Q: What surface of the target does this binder cover?

A: The binder, an antibody Fv, covers a mostly helical patch of bacterial large ribosomal subunit protein bL17, where aromatic and aliphatic side chains lie among charged ones. All structures here are modelled, so every effect on binding is a prediction, not a measurement.

Q: Here is the target: MRHKHGYRKLNRTSSHRKALLKNLAIAIINEERIETTLPKAKTLRSYVEKLVTKARVGDFNAHRAIFQYLQDKEATKKLLNEIAPKFVGVNGGYTRVIKTRLRRGDASQMAFIEFVK

And the starting antibody: VH: DVQLQESGPSLVKPSQTLSLTCSVTGDSETSGAWSWIRKFPGNRLEYMGYVIFDGDTYYNPSLKSRISITRDTSKNQYYLDLNSVTTEDTATYYCANFNLDYWGQGTLVTVSA VL: DIVLTQSPATLSVTPGNSVSLSCRASQSYAYYLHWYQQKSHESPRLLIKYLDKRVSGIPSRFRGRGRGTRFRLSINSVETEDFGMYFCQQWVYLIRTFGGGTKLEIK

Structure prediction before any mutation:
Amino acid sequence: MRHKHGYRKLNRTSSHRKALLKNLAIAIINEERIETTLPKAKTLRSYVEKLVTKARVGDFNAHRAIFQYLQDKEATKKLLNEIAPKFVGVNGGYTRVIKTRLRRGDASQMAFIEFVK
Amino acid sequence: DVQLQESGPSLVKPSQTLSLTCSVTGDSETSGAWSWIRKFPGNRLEYMGYVIFDGDTYYNPSLKSRISITRDTSKNQYYLDLNSVTTEDTATYYCANFNLDYWGQGTLVTVSA
Amino acid sequence: DIVLTQSPATLSVTPGNSVSLSCRASQSYAYYLHWYQQKSHESPRLLIKYLDKRVSGIPSRFRGRGRGTRFRLSINSVETEDFGMYFCQQWVYLIRTFGGGTKLEIK
Repeated sequence: MRHKHGYRKLNRTSSHRKALLKNLAIAIINEERIETTLPKAKTLRSYVEKLVTKARVGDFNAHRAIFQYLQDKEATKKLLNEIAPKFVGVNGGYTRVIKTRLRRGDASQMAFIEFVK
Repeated sequence: DVQLQESGPSLVKPSQTLSLTCSVTGDSETSGAWSWIRKFPGNRLEYMGYVIFDGDTYYNPSLKSRISITRDTSKNQYYLDLNSVTTEDTATYYCANFNLDYWGQGTLVTVSA
Repeated sequence: DIVLTQSPATLSVTPGNSVSLSCRASQSYAYYLHWYQQKSHESPRLLIKYLDKRVSGIPSRFRGRGRGTRFRLSINSVETEDFGMYFCQQWVYLIRTFGGGTKLEIK
């Protein structure tokens, strides 16, 4: 459970965390609002807002970059065509995180994350 | 930089299939995306469609099922097939990259009996 | 469906004078509007991308502007090499439309 040394830091990169974040990003792109734990929502916010910033350029390089992150054709198309164009001219703040409830069982703080438009 | 060149017949008879080739140099086809555009007599431009690296395509609804855009990654070539042509398909045909900032020189295709 | 309407169809101008070419869109995707020039026997050339960003090598006399669904290309002090066709083009990744064009000709 404890983390403390540089050597151990290098071993803490997890492909599971990358896959989780990708799947959450696909979910919020498809649903435009999802519920997850507060820590996941905050991490997802940073990740998704970087994707929106890349996607709103709208050229082929943007398409390639988004597809490389998401590896999902339909989410990539939706982000580029429907979501990101709404934020051209806006510097960040594309999403919001709203605390909701405590989850039964483990009392984890839950939250919505959603696109502000 | 990318260089594009169209090739194919300059004369096609009505009801036949118009087939053109776009040869691309200066970039990798496996990472690219390519468009076809035509310019009619009277200077109207029509975007025809594109193909991207995974084979996914978009076609202008005005061309419906008459159009096919395909690729051969081993040759760095992209193909336009337009079926059942009429004299109204007479135009200068251009290939271009996805962003439409690199264009070929164009090739005039005349459809007549 | 995005429809781009350019006006006028033809614009006659004496070199040295300034002009403004109009493009109107059926939907508001202002950032994704581009302008092309095409001279006789040449391929289209991109002038302005993303509403107002001149492509490298394009003279500063060319300026794009617009808001909402209304866009303009201004050419200050038209030069003889500027005559030809001008097209607006709007595209969001999968949606690609050209305007009908404006012919800029010598008066």

How are residues labelled?

A: H: and L: mark the binder's heavy and light chains; target residues have no prefix. Numbering is sequential along each chain.

Q: What do L:Tyr29→Phe and L:Val92→Ala do?

A: L:Tyr29 in CDR-L1 rests on Pro85, and L:Val92 in CDR-L3 on Asn81. The modelled interface is about as good as before, so the start remains the baseline. L:Phe29 grazes Val88 and L:Ala92 sits against it, apparently an even trade.

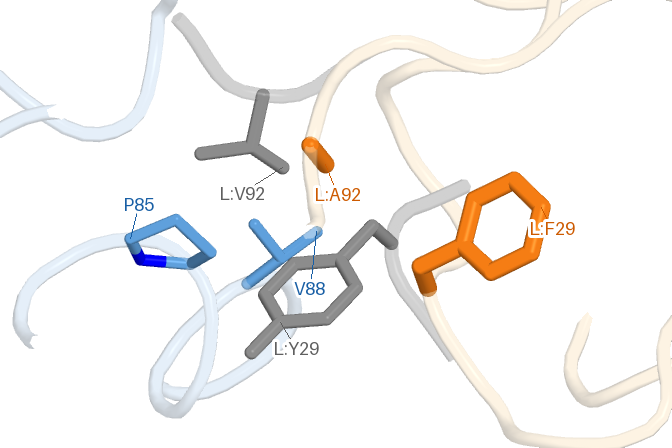
L:Tyr29→Phe and L:Val92→Ala near Pro85 and Val88, with the old binder overlaid on the new pose, old side chains gray, new ones orange and target residues blue. In every panel, a dashed line is a polar contact in that particular model; the discussion ignores those that don't recur across predictions.

Q: And L:Tyr29→Val alone?

A: This removes the ring lying on Pro85. The mutant is expected to be a stronger binder and becomes the baseline. L:Val29 only brushes Val88, but L:Ala30 meets Val88, L:Val92 reaches Pro85 and H:Tyr58 hydrogen-bonds to Asn81, while L:Tyr50 loses its packing against Val57. A smaller residue may let its neighbours settle closer.

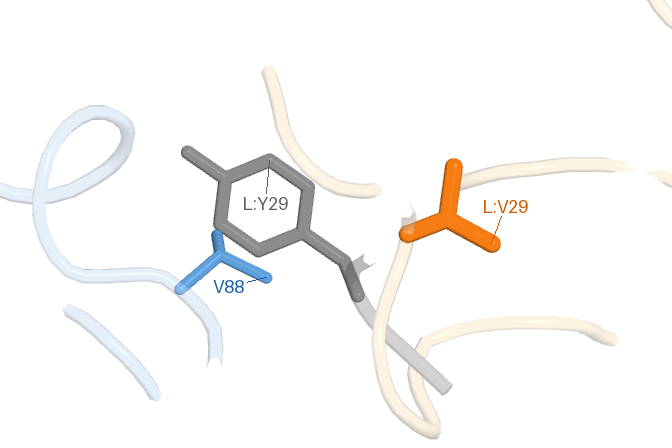
L:Tyr29→Val near Val88, with the old binder overlaid on the new pose.

Q: What about H:Thr57→Ile with L:Ile95→Val?

A: H:Thr57 in CDR-H2 skims Lys77, and L:Ile95 in CDR-L3 skims Asn81. The modelled interface deteriorates sharply, and both mutations are dropped. No reliable pose emerges, so contacts cannot explain the loss.

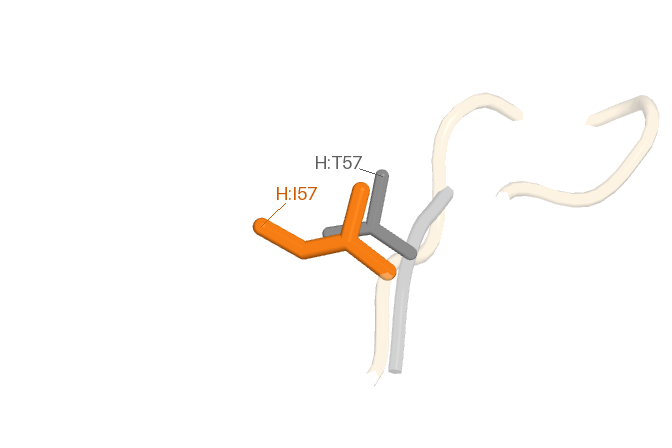
H:Thr57→Ile, with no target residue near enough to draw.

Q: H:Ile52→Val with L:Leu94→Met?

A: H:Ile52 in CDR-H2 lightly touches Phe60 and His63. L:Leu94 in CDR-L3 lies against Leu80 and Asn81, its backbone hydrogen-bonding to the latter. The modelled interface improves, and both mutations are kept. H:Val52 retains the light contacts, L:Met94 lies against Gly58 and Asn81 without that bond, and H:Glu29 gains a salt bridge to Arg64, though H:Tyr58 loses its bond to Asn81. Flexible methionine may fit better, but its effect is not isolated.

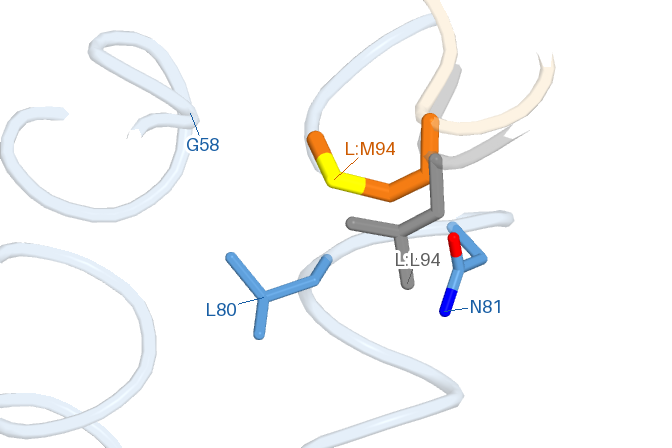
L:Leu94→Met with Gly58, Leu80 and Asn81.

Q: How about H:Gly55→Asp and L:Trp91→Ser?

A: H:Gly55 in CDR-H2 has no lasting contact, while L:Trp91 in CDR-L3 covers Gly58 and Asp59. This mutant is expected to be a stronger binder and takes over as baseline. Neither new residue holds the target, but H:Val52 settles onto His63 and H:Phe53 onto Phe60 and Arg64, as the H:Glu29 salt bridge goes. Perhaps the pair lets CDR-H2 seat more closely.

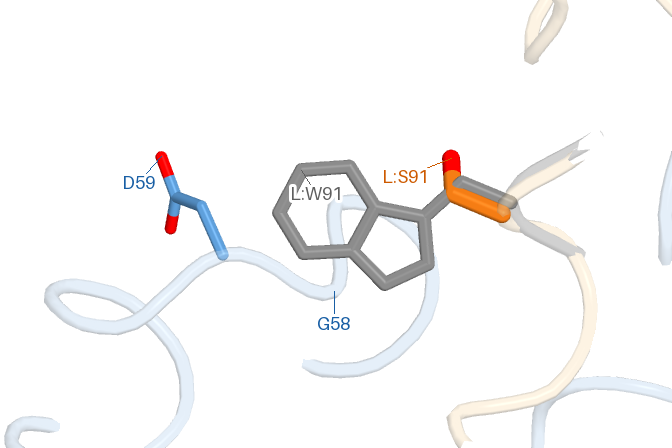
L:Trp91→Ser with Gly58 and Asp59.

Q: H:Tyr50→Ser with H:Phe53→Tyr?

A: In CDR-H2, H:Tyr50 hydrogen-bonds to Asn81, and H:Phe53 nestles among Phe60, Arg64 and Phe67. The modelled interface deteriorates greatly, so the baseline stays. H:Tyr53 keeps those partners and adds a hydrogen bond to His63, but H:Ser50 loses touch. Serine's short reach, or burying a new hydroxyl, could be the cost.

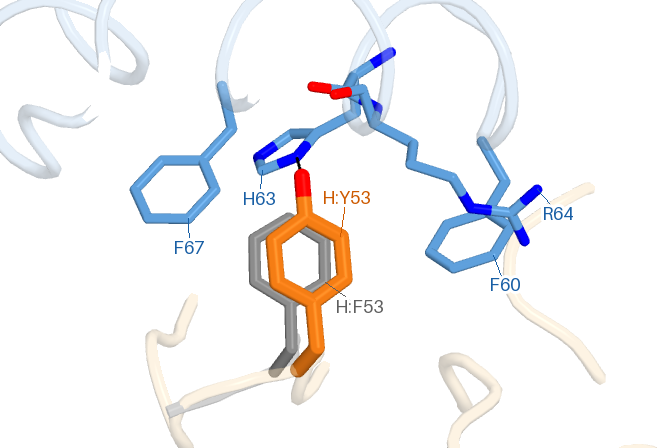
H:Phe53→Tyr with Phe60, His63, Arg64 and Phe67.

Q: What of H:Val52→Ile and H:Tyr58→Met?

A: These CDR-H2 residues touch His63 and Asn81, respectively. Predicted binding hardly changes, and neither mutation is kept. H:Ile52 adds Phe60 and H:Met58 adds Lys77, perhaps offset by H:Tyr50 losing its bond to Asn81 and H:Phe98 its contact with His63.

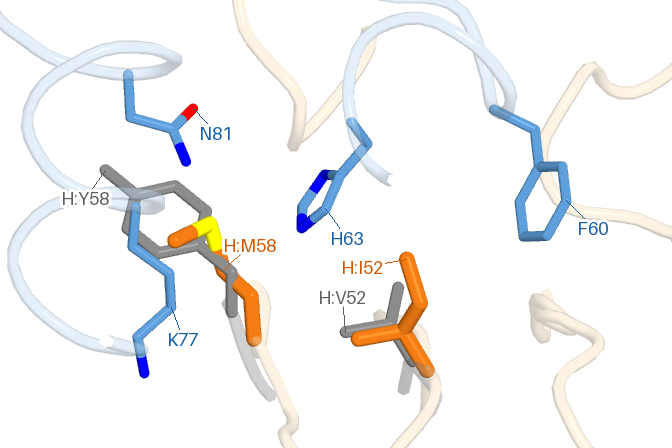
H:Val52→Ile and H:Tyr58→Met with Phe60, His63, Lys77 and Asn81.

Q: And H:Tyr50→Thr with H:Phe53→Val?

A: Again, the tyrosine bonds to Asn81 and the phenylalanine meets Phe60, Arg64 and Phe67. The mutant is expected to be a much weaker binder and is set aside. H:Thr50 makes no stable contact, and H:Val53 merely grazes Phe60. Small side chains probably cannot fill the space these rings occupy.

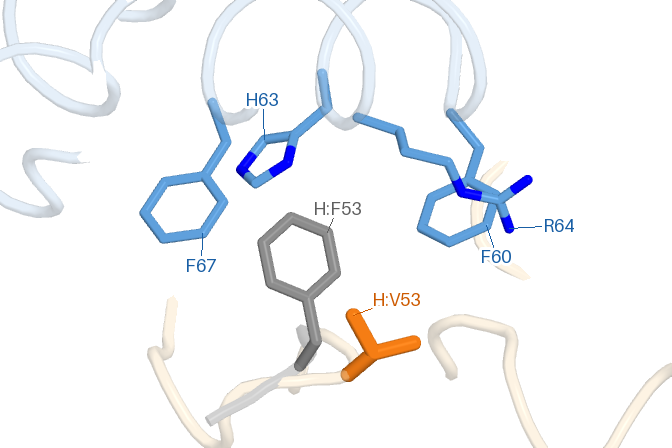
H:Phe53→Val with Phe60, His63, Arg64 and Phe67.

Q: H:Ser31→Tyr with L:Val92→Pro?

A: H:Ser31 in CDR-H1 brushes Phe60, while L:Val92 spans Pro85 and Val88. The modelled interface deteriorates badly, and the baseline stands. H:Tyr31 gains nothing, L:Pro92 keeps only Val88, and H:Asp56 stops packing against Lys73 and Lys77. Proline may distort CDR-L3, though the tyrosine could also contribute.

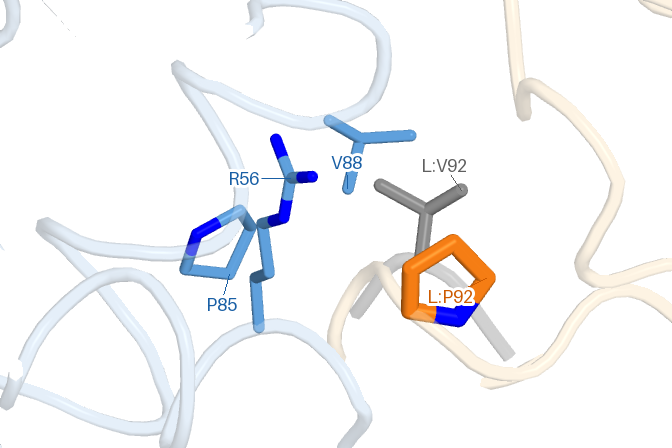
L:Val92→Pro with Arg56, Pro85 and Val88.

Q: What happens with H:Ala33→Leu and H:Phe53→Asp?

A: H:Ala33 in CDR-H1 shares Phe60 with H:Phe53, which also meets Arg64 and Phe67. This is expected to be a far weaker binder and is discarded. H:Leu33 reaches Phe60 and His63, but H:Asp53 disengages and neighbouring H:Asp54 lets go of Lys73. A small, charged side chain probably suits this aromatic patch poorly.

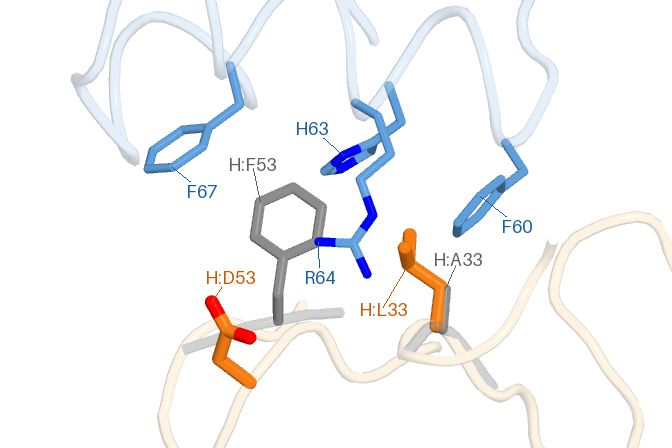
H:Ala33→Leu and H:Phe53→Asp with Phe60, His63, Arg64 and Phe67.

Q: H:Tyr58→Asp with L:Val92→Leu?

A: H:Tyr58 leans on Asn81, and L:Val92 on Pro85 and Val88. The modelled interface deteriorates severely, so neither mutation stays. The antibody cannot be placed with confidence, leaving the cause unclear.

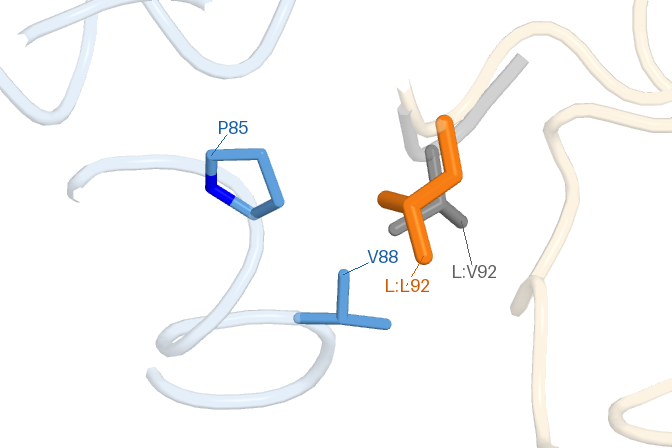
L:Val92→Leu in the double mutant, with Pro85 and Val88.

Q: And L:Val92→Leu by itself?

A: Only the valine against Pro85 and Val88 changes. The mutant is still expected to be a much weaker binder, and the baseline holds. Leucine keeps both partners and H:Tyr50 gains a hydrogen bond to His63, so the contacts do not explain it. The site may have little room for a longer side chain.

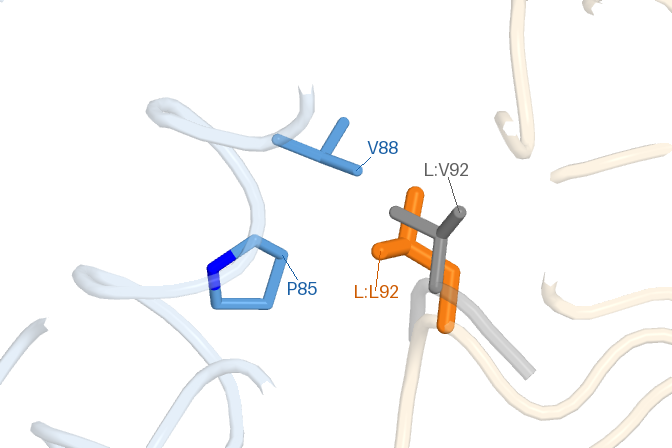
L:Val92→Leu alone, with Pro85 and Val88.

Q: What about H:Ala33→Gly and H:Phe98→Tyr?

A: H:Ala33 touches Phe60, and H:Phe98 in CDR-H3 lies across Asp59, Phe60 and His63. The modelled interface improves, making this the baseline. H:Tyr98 keeps those contacts and hydrogen-bonds to His63, while H:Gly33 eases off Phe60 and H:Val52 closes onto it. The added hydroxyl plausibly helps, although the mutations are not separated.

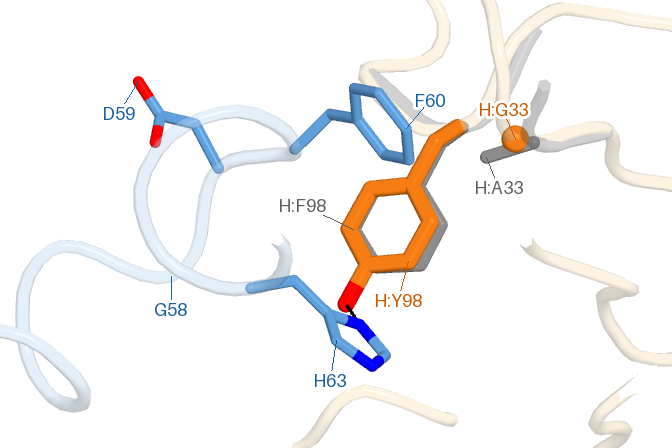
H:Ala33→Gly and H:Phe98→Tyr with Gly58, Asp59, Phe60 and His63.

Q: H:Gly32→Asn with L:Ile95→Pro?

A: H:Gly32 in CDR-H1 skims Phe60, and L:Ile95 now has no persistent contact. The mutant is expected to be a weaker binder and is not kept. Neither replacement adds contact itself, while H:Tyr58 leaves Asn81, L:Met94 leaves Gly58 and L:Tyr50 loses its bond to the Val57 backbone. Removing glycine or adding proline may reshape the loops.

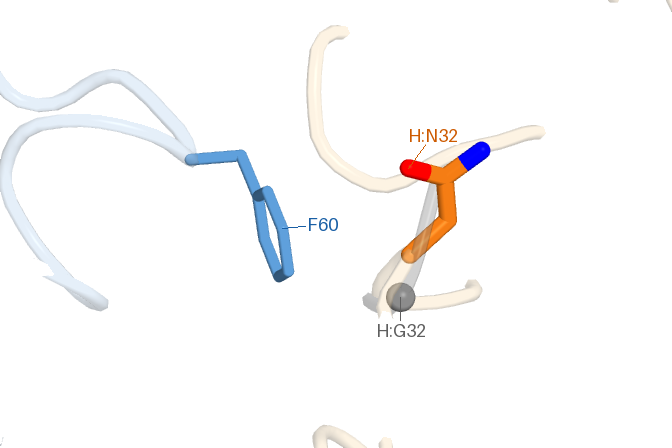
H:Gly32→Asn with Phe60.

Q: And H:Asp56→Glu with H:Asn99→Asp?

A: H:Asp56 in CDR-H2 lies against Lys73 and salt-bridges Lys77, close to the like-charged Glu74. H:Asn99 in CDR-H3 touches Asp59 and bonds to the Phe60 backbone. Expected binding is about the same, so the baseline remains. H:Glu56 gives up the salt bridge but avoids Glu74 and hydrogen-bonds to His63, while H:Asp99 preserves the old contacts. Gains and losses may cancel.

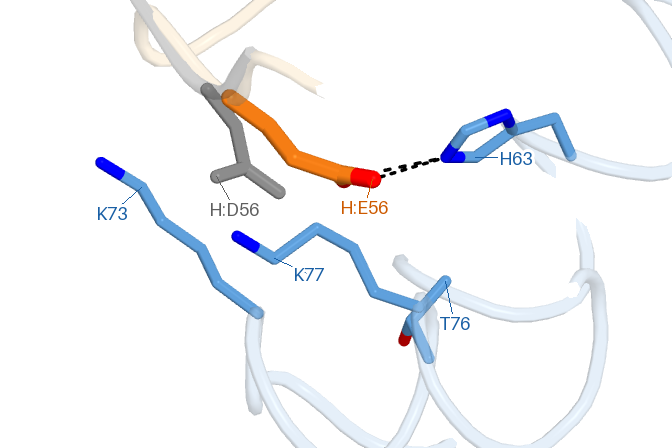
H:Asp56→Glu with His63, Lys73, Thr76 and Lys77.

Q: Which design comes out best overall?

A: It carries H:Ala33→Gly, H:Ile52→Val, H:Gly55→Asp, H:Phe98→Tyr, L:Tyr29→Val, L:Trp91→Ser and L:Leu94→Met. It is expected to be a much stronger binder than the start, with a confidently modelled interface.

Its sequence is: VH: DVQLQESGPSLVKPSQTLSLTCSVTGDSETSGGWSWIRKFPGNRLEYMGYVVFDDDTYYNPSLKSRISITRDTSKNQYYLDLNSVTTEDTATYYCANYNLDYWGQGTLVTVSA VL: DIVLTQSPATLSVTPGNSVSLSCRASQSVAYYLHWYQQKSHESPRLLIKYLDKRVSGIPSRFRGRGRGTRFRLSINSVETEDFGMYFCQQSVYMIRTFGGGTKLEIK

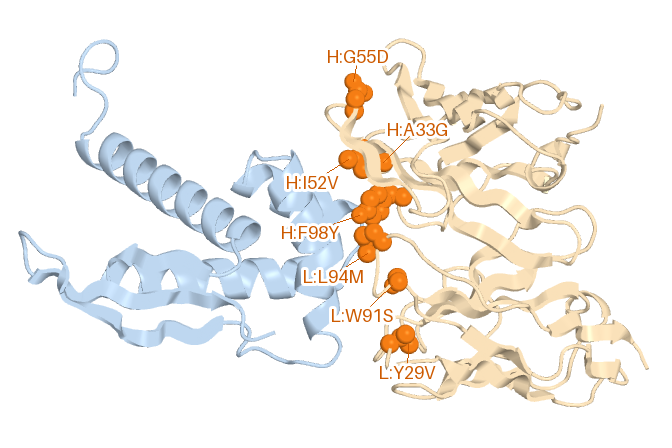
The whole final complex, with the target pale blue, the binder pale orange and side chains that differ from the start as orange spheres.

Q: So what does this target want from a binder?

A: The predictions favor aromatic rings around Phe60 and His63: phenylalanine at H:53, which also reaches Arg64 and Phe67, and tyrosines at H:50 and H:98, the latter bonding to His63. Valine or isoleucine fits alongside at H:52. Acidic H:Asp54 and H:Asp56 face Lys73 and Lys77, H:Tyr58 and L:Met94 cover Asn81, and H:Asn99, L:Tyr32 and L:Tyr50 supply hydrogen bonds to the target's backbone.

Near Pro85 and Val88, they favor compact residues, such as valine at L:29 and L:92. The clearest thing to avoid is leucine at L:92. Paired mutations also argue, less directly, against proline there, shrinking H:Tyr50 or H:Phe53, and altering L:Ile95.